Client: The target is a MerR family transcriptional regulator from Lactobacillaceae: MEEISKYGKRLHEIIRPDKILLSIRDAARASEVTDTQVRYWIKSGYLSTVKADNGAIKLGIGQIPLIRIIKAFMDEGYTLPAAAEKAQASREIVHSLSKLLLSRLGNIEKTEDGTIFDFGPLDEDPTQHVYGVDAGDQVKFIVQTAEK

The starting antibody Fv, with heavy (HC) and light (LC) chains each numbered sequentially, is: VH: EVQLQESGPSLVKPSQTLSLTCSVTGDSIAEGQWSWIRKFPGNKLEYMGYIYDEDNTFYHPSLKSRISITRDTSKNQHYLQLSSVTTEDTATYYCANEMFEYWGEGTLVTVSA VL: DIVLTQSPATLSVTPGDSVSLSCRASQSVDRSFHWYQQKSHESPRLLIKYISESVSGIPSRFSGSGSGTDFTLSINSVETEDFGMYFCQQKEIKPVTFGGGTKLEIK

Computed backbone of the complex, before any changes:
Amino acid sequence: MEEISKYGKRLHEIIRPDKILLSIRDAARASEVTDTQVRYWIKSGYLSTVKADNGAIKLGIGQIPLIRIIKAFMDEGYTLPAAAEKAQASREIVHSLSKLLLSRLGNIEKTEDGTIFDFGPLDEDPTQHVYGVDAGDQVKFIVQTAEK
Amino acid sequence: EVQLQESGPSLVKPSQTLSLTCSVTGDSIAEGQWSWIRKFPGNKLEYMGYIYDEDNTFYHPSLKSRISITRDTSKNQHYLQLSSVTTEDTATYYCANEMFEYWGEGTLVTVSA
Amino acid sequence: DIVLTQSPATLSVTPGDSVSLSCRASQSVDRSFHWYQQKSHESPRLLIKYISESVSGIPSRFSGSGSGTDFTLSINSVETEDFGMYFCQQKEIKPVTFGGGTKLEIK
């Protein structure tokens, strides 16, 4: 675990989704919906916005998954209000999963057999670490004693 | 205050096309979903369909072959056309916003030979 | 399509009575279930949204309850202005559907 490991720790500190702001047009394009849909969903209270220093309405990049989940539920036959409610509940789960993974991610090692993600000590036995292994065709978790 | 008002002929002959206008004040029809609903004699309500962004539409499957909903955003109006009408299309026709919070006054259309 | 079956079709009461109107759905509806009132020569008006949520301007004698496939609109101490038609609506799965209505009339 060499140079990649120190950049892995910095990677999750560098990505700040709450600081990436998009115009309505950019958010619509990124989500594959129309500008009119995004404006209406803001007006209806389904999306969160901030005002930029110049007074323009912006959306945080975290709203993009929400827009796409709303669209997915609508494509399944739900009405917009029902889709928005379901999307909010789904977003809370995804946010919690992301928080779990990113808060624990430490070293990353690229090997000839794949990439190893060190999620740090197991709380119940700190001598062991939880590792994620991405071998390309297989993704798995293992628990292994940390090397000295 | 959002207000909707239906207009059009009150009498239509069988096999003709029923054409109605919904005029909206207090909100723009360029955004959101704008619906048509009808109430038959006997008080049954039927959701007919709506128009939304980019002139996309959703129609109730039972009406899909006969219905057309269009709009003119410069006049803030949307329109219902129902082709090949029969006496079973006699109903009071309403327009409404997406949340069904605001309804027009309704217009009775009688289909009679 | 989700079919909404309202019962009774007609309910005759004296002002001051408390009543319950039933609506049964052909399949489960999570939250987007609403009640409307339509008086003679008027357009429908929203009474209760999301099963049980109050609507601004609607008297507190109106309340809603239910879940799954069984829903109820309750009117505590009916007033003469309450006579008319009552419709349930599901707005969760397209197409939006309405119940057949219950007529509330003076006995």

Consultant: All the structures and binding outcomes here are computed predictions, not measurements.

Client: In the first trial, what does LC E92Q do to affinity for the target?

Consultant: It leaves predicted affinity about where it is. The mutation removes a negative charge from CDR-L3, but neither version has a reliable placement on the target, so there are no contacts to compare. The starting design remains the template, meaning the best design so far, on which each mutation is made.

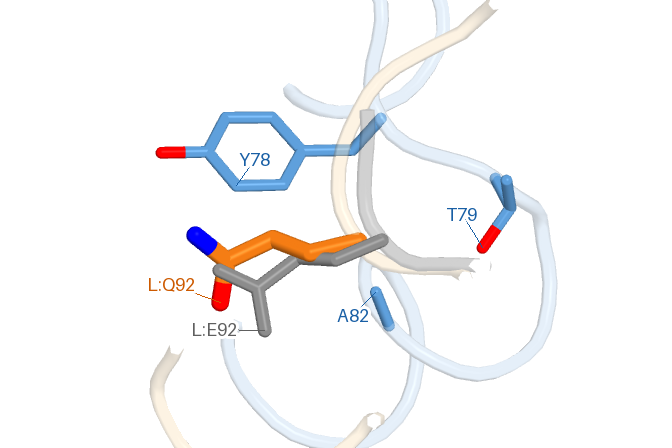
LC E92Q with target Y78, T79 and A82, showing the old side chain in gray, the new one in orange and target residues in blue. Throughout, dashed lines are the polar contacts of just the one model drawn; a bond that most other predictions lack is treated as absent in the text.

Client: Relative to the template, is LC I93V a tighter or a looser binder?

Consultant: Neither; computed affinity roughly matches. Valine keeps this CDR-L3 position branched and hydrophobic, and how the antibody docks is still uncertain. The template keeps isoleucine.

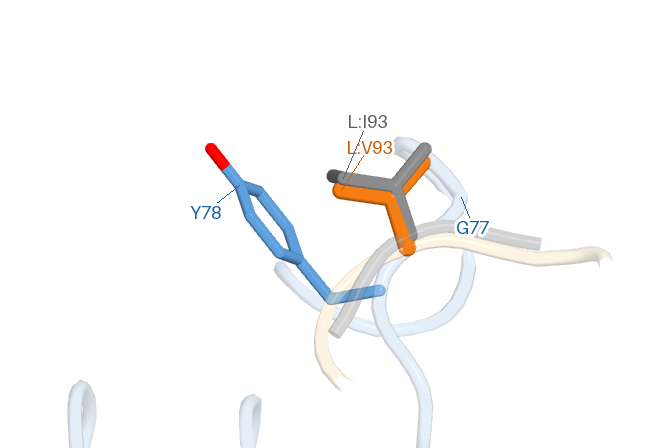
LC I93V with target G77 and Y78.

Client: Does binding survive HC D53E intact?

Consultant: Yes, such binding as is predicted stays about the same. This CDR-H2 side chain grows longer and keeps its charge, but no clear binding mode emerges. The mutation is not kept.

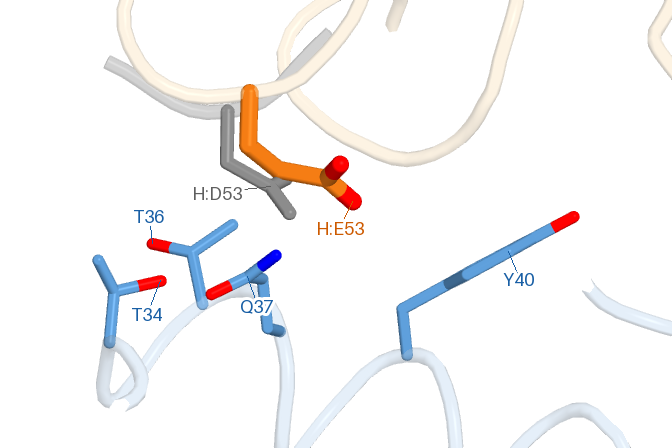
HC D53E with target T34, T36, Q37 and Y40.

Client: Is binding preserved in the LC I93N variant?

Consultant: No, it is predicted to be reduced, so isoleucine stays. Since valine is tolerated and a polar amide is not, the position may prefer a hydrophobic residue, though there is no dependable structure to show why.

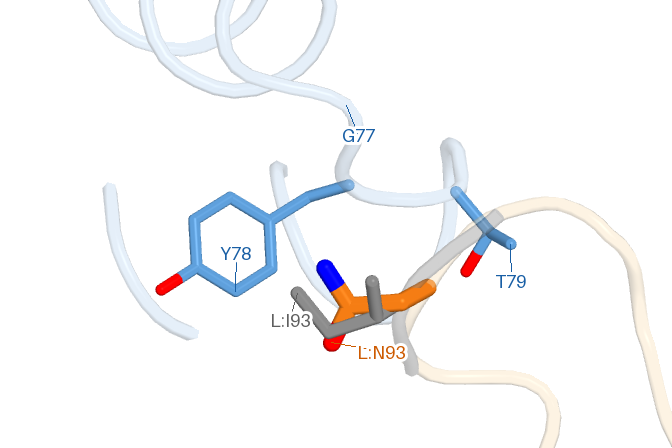
LC I93N with target G77, Y78 and T79.

Client: Does LC K91Q show enhanced affinity over the template?

Consultant: Yes, predicted affinity is enhanced, and the antibody now takes a well-defined position. In CDR-L3, LC Q91 rests against target loop residue T79 and forms a hydrogen bond with it involving the backbone. A neutral amide may be easier to bury there than a charged lysine. This variant becomes the template.

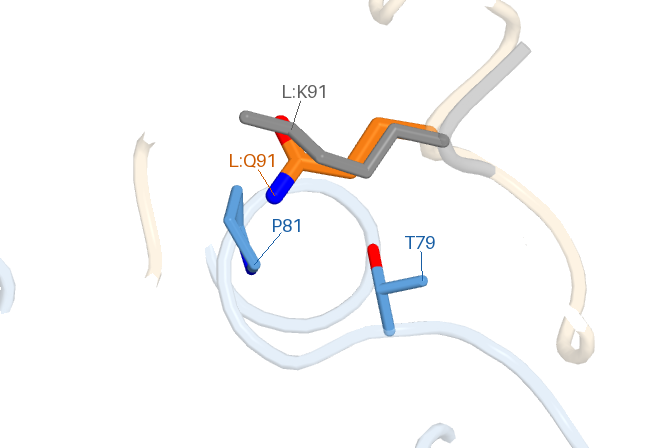
LC K91Q with target T79 and P81.

Client: What does HC E31R do to affinity?

Consultant: It reduces the computed affinity. The CDR-H1 glutamate lies against target T36 and R39. Arginine keeps T36 but trades R39 for target Y40, while HC Y52 loses its own packing on Y40. Reversing the charge beside a target arginine is a plausible cost, as is that lost aromatic contact. Glutamate stays.

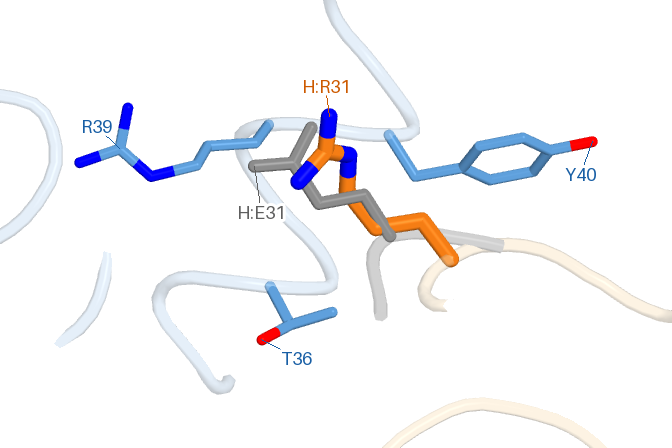
HC E31R with target T36, R39 and Y40.

Client: Is HC G32S tighter or looser than the template?

Consultant: Neither, as modelled. Glycine in CDR-H1 only grazes target Y40, whereas serine sits against it, and HC D53 gains a hydrogen bond to target T34. The added contacts bring no clear benefit, so the template is unchanged.

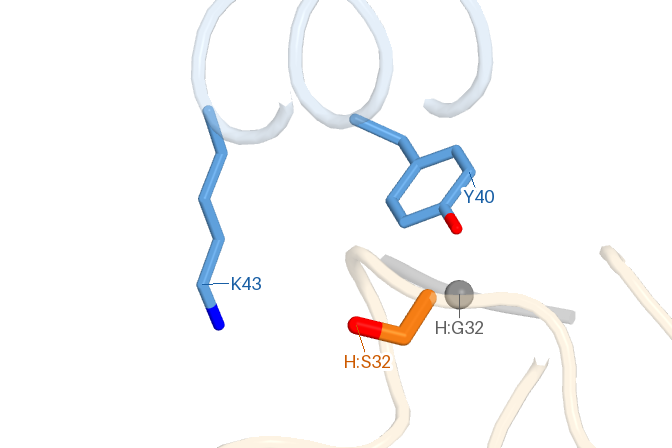
HC G32S with target Y40 and K43.

Client: Does binding survive LC E92Y intact?

Consultant: Yes, and it is predicted to improve. Both residues pack against target Y78 and A82 and share a main-chain hydrogen bond with target T79. Elsewhere, LC Q91 gains contact with target P81, and HC E98 loses contact with target L80. The partners of LC position 92 do not change, so my inference is that an aromatic ring covers this fairly nonpolar patch better than a carboxylate. LC E92Y joins LC K91Q in the template.

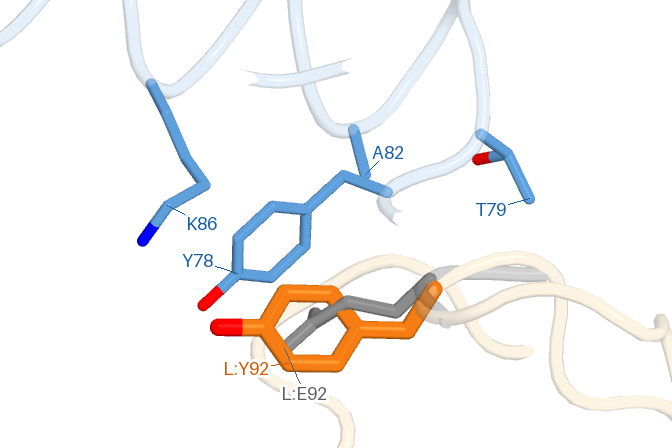
LC E92Y with target Y78, T79, A82 and K86.

Client: Is binding preserved with HC M99L?

Consultant: Yes, essentially preserved in the prediction. The CDR-H3 methionine leans on target P81. Leucine hardly reaches that proline, and LC Q91 loses contact with it too, so these contacts seem dispensable here. The template retains methionine.

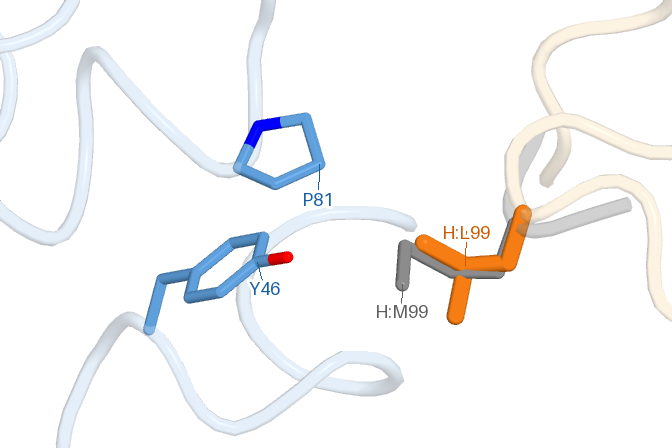
HC M99L with target Y46 and P81.

Client: Does LC I93E enhance affinity over the template?

Consultant: No, predicted affinity is greatly diminished. Isoleucine packs against target Y78, and with glutamate the antibody can no longer be placed reliably. A charged group is probably a poor substitute for a hydrocarbon against that ring, which agrees with the asparagine trial. The mutation is dropped.

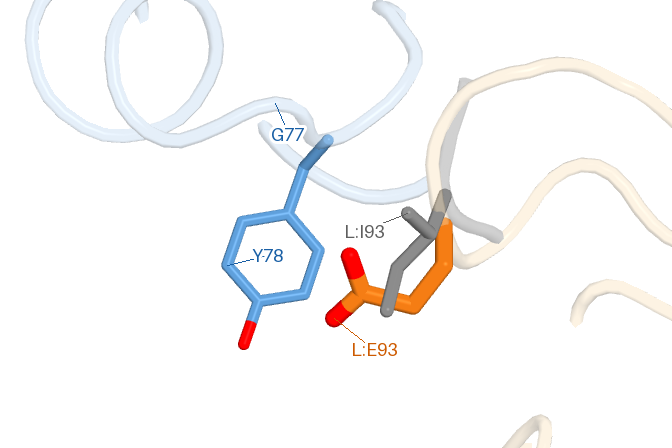
LC I93E laid onto the earlier design's pose, with target G77 and Y78.

Client: And what does LC I93G do to affinity?

Consultant: It reduces modelled affinity sharply. Glycine scarcely meets target Y78, and the heavy chain's contacts shift too. HC E31 moves from target R39 to T36 and Y40, and HC Q33 picks up target T79, while HC Y52 loses target Y40 and HC E98 loses target P81. Glycine adds no charge, which suggests that the hydrophobic bulk itself helps seat the antibody, though extra loop flexibility could also matter. Isoleucine stays.

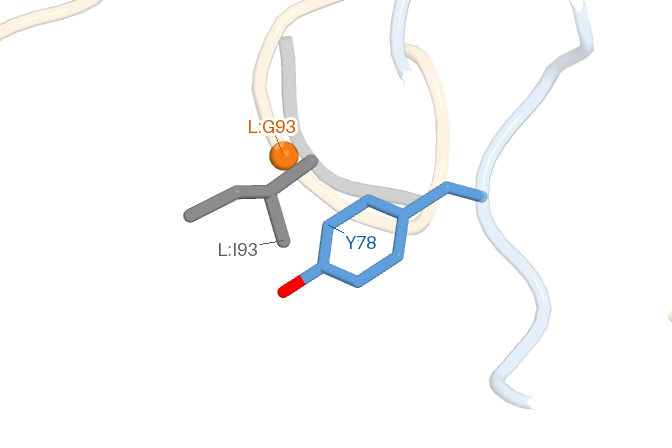
LC I93G with target Y78, the old binder laid onto the new pose.

Client: Compared with the template, is HC Y50I tighter or looser?

Consultant: Neither; expected affinity is similar. This CDR-H2 tyrosine only brushes target M74, and isoleucine makes no lasting contact. HC E31, D53 and E54 gain packing on target T36, Q37 and T34, respectively. Meanwhile, HC Y52 and E98 lose packing on target Y40, and HC Y52 loses its hydrogen bond to target W41. The gains and losses may cancel, and the template stands.

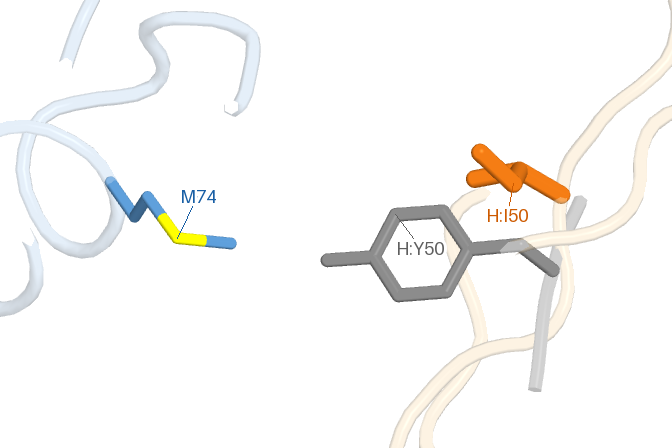
HC Y50I with target M74.

Client: Does binding come through LC I93F intact?

Consultant: Yes, intact by prediction. Phenylalanine keeps the contact with target Y78 and spreads onto target E76 and G77, without a clear advantage. This fits a position that needs a hydrophobic side chain but accepts several sizes. The template keeps isoleucine.

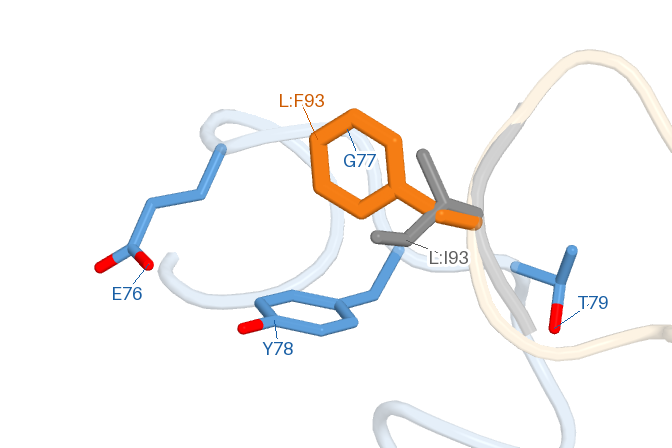
LC I93F with target E76, G77, Y78 and T79.

Client: Is binding preserved in the HC D27K variant?

Consultant: No, computed binding is reduced. The CDR-H1 aspartate forms a salt bridge with target K43, whereas lysine, carrying the same charge as K43, finds no steady partner. HC E31 takes up a bridge to K43 and HC E98 gains target L80, but HC Y52 loses its hydrogen bond to target W41 and LC Q91 loses target P81. The replacement bridge apparently does not make up for all this, so aspartate stays.

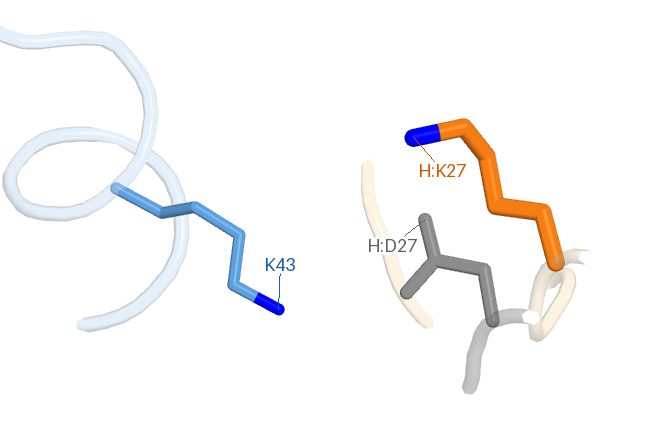
HC D27K with target K43.

Client: Does LC S32F show enhanced affinity over the template?

Consultant: Yes, it is predicted to be enhanced. The small CDR-L1 serine just skims target A82, while phenylalanine lies across target P81, A82 and E85. HC E31 also gains a backbone hydrogen bond with target K43, and HC Y52 and D53 gain packing on target T36, although HC M99 loses target P81. The ring probably fills space along the target helix that serine leaves open. LC S32F enters the template.

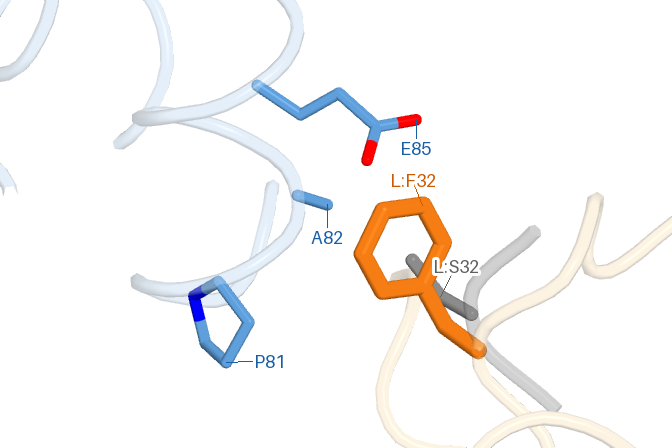
LC S32F with target P81, A82 and E85.

Client: What does HC A30T do to affinity?

Consultant: It leaves predicted affinity essentially alone. Either residue at this CDR-H1 position makes a backbone hydrogen bond with target T36, which may be why the side chain swap matters little. Alanine stays.

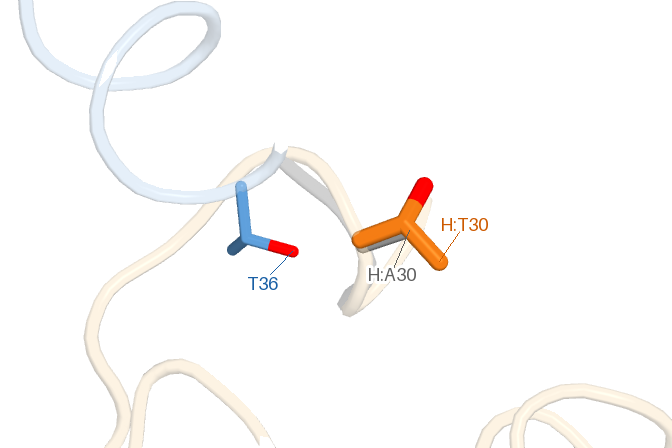
HC A30T with target T36.

Client: Which design is best overall?

Consultant: The one carrying LC K91Q, E92Y and S32F, which has a confidently modelled interface and is predicted to bind far better than the start: VH: EVQLQESGPSLVKPSQTLSLTCSVTGDSIAEGQWSWIRKFPGNKLEYMGYIYDEDNTFYHPSLKSRISITRDTSKNQHYLQLSSVTTEDTATYYCANEMFEYWGEGTLVTVSA VL: DIVLTQSPATLSVTPGDSVSLSCRASQSVDRFFHWYQQKSHESPRLLIKYISESVSGIPSRFSGSGSGTDFTLSINSVETEDFGMYFCQQQYIKPVTFGGGTKLEIK

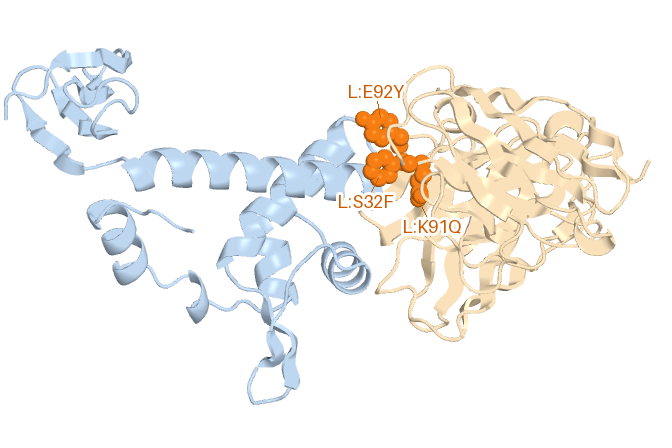
The whole final complex, with the target in pale blue, the binder in pale orange and side chains that differ from the start as orange spheres.

Client: So what does this target want from a binder?

Consultant: The predictions favor a light chain that covers the target loop from G77 to T79 and the helix after it. That means neutral glutamine at LC 91 against target T79 and P81, and aromatic rings at LC 32 and 92 around target A82. In the final complex, LC Y92 also packs against and hydrogen bonds to target K86. LC 93 needs a hydrophobic side chain for target Y78: isoleucine and phenylalanine both serve, and valine is tolerated in the starting design. Main-chain hydrogen bonds from LC Y92 and K94 hold the target loop, and LC R31 forms a salt bridge with target E85.

On the heavy chain, they favor acidic residues at HC 27 and 31, facing the basic patch of target R39 and K43. HC Y52 and E98 pack against target Y40, while HC D53, N56 and R71 hydrogen bond to target T34, Q37 and T36, respectively, although no trial shows these to be essential.

The changes to avoid are a positive charge at HC 27 or 31, and a polar residue or glycine at LC 93, where glutamate and glycine are predicted to cost the most. Extra contacts alone, as with HC G32S or LC I93F, do not guarantee tighter predicted binding.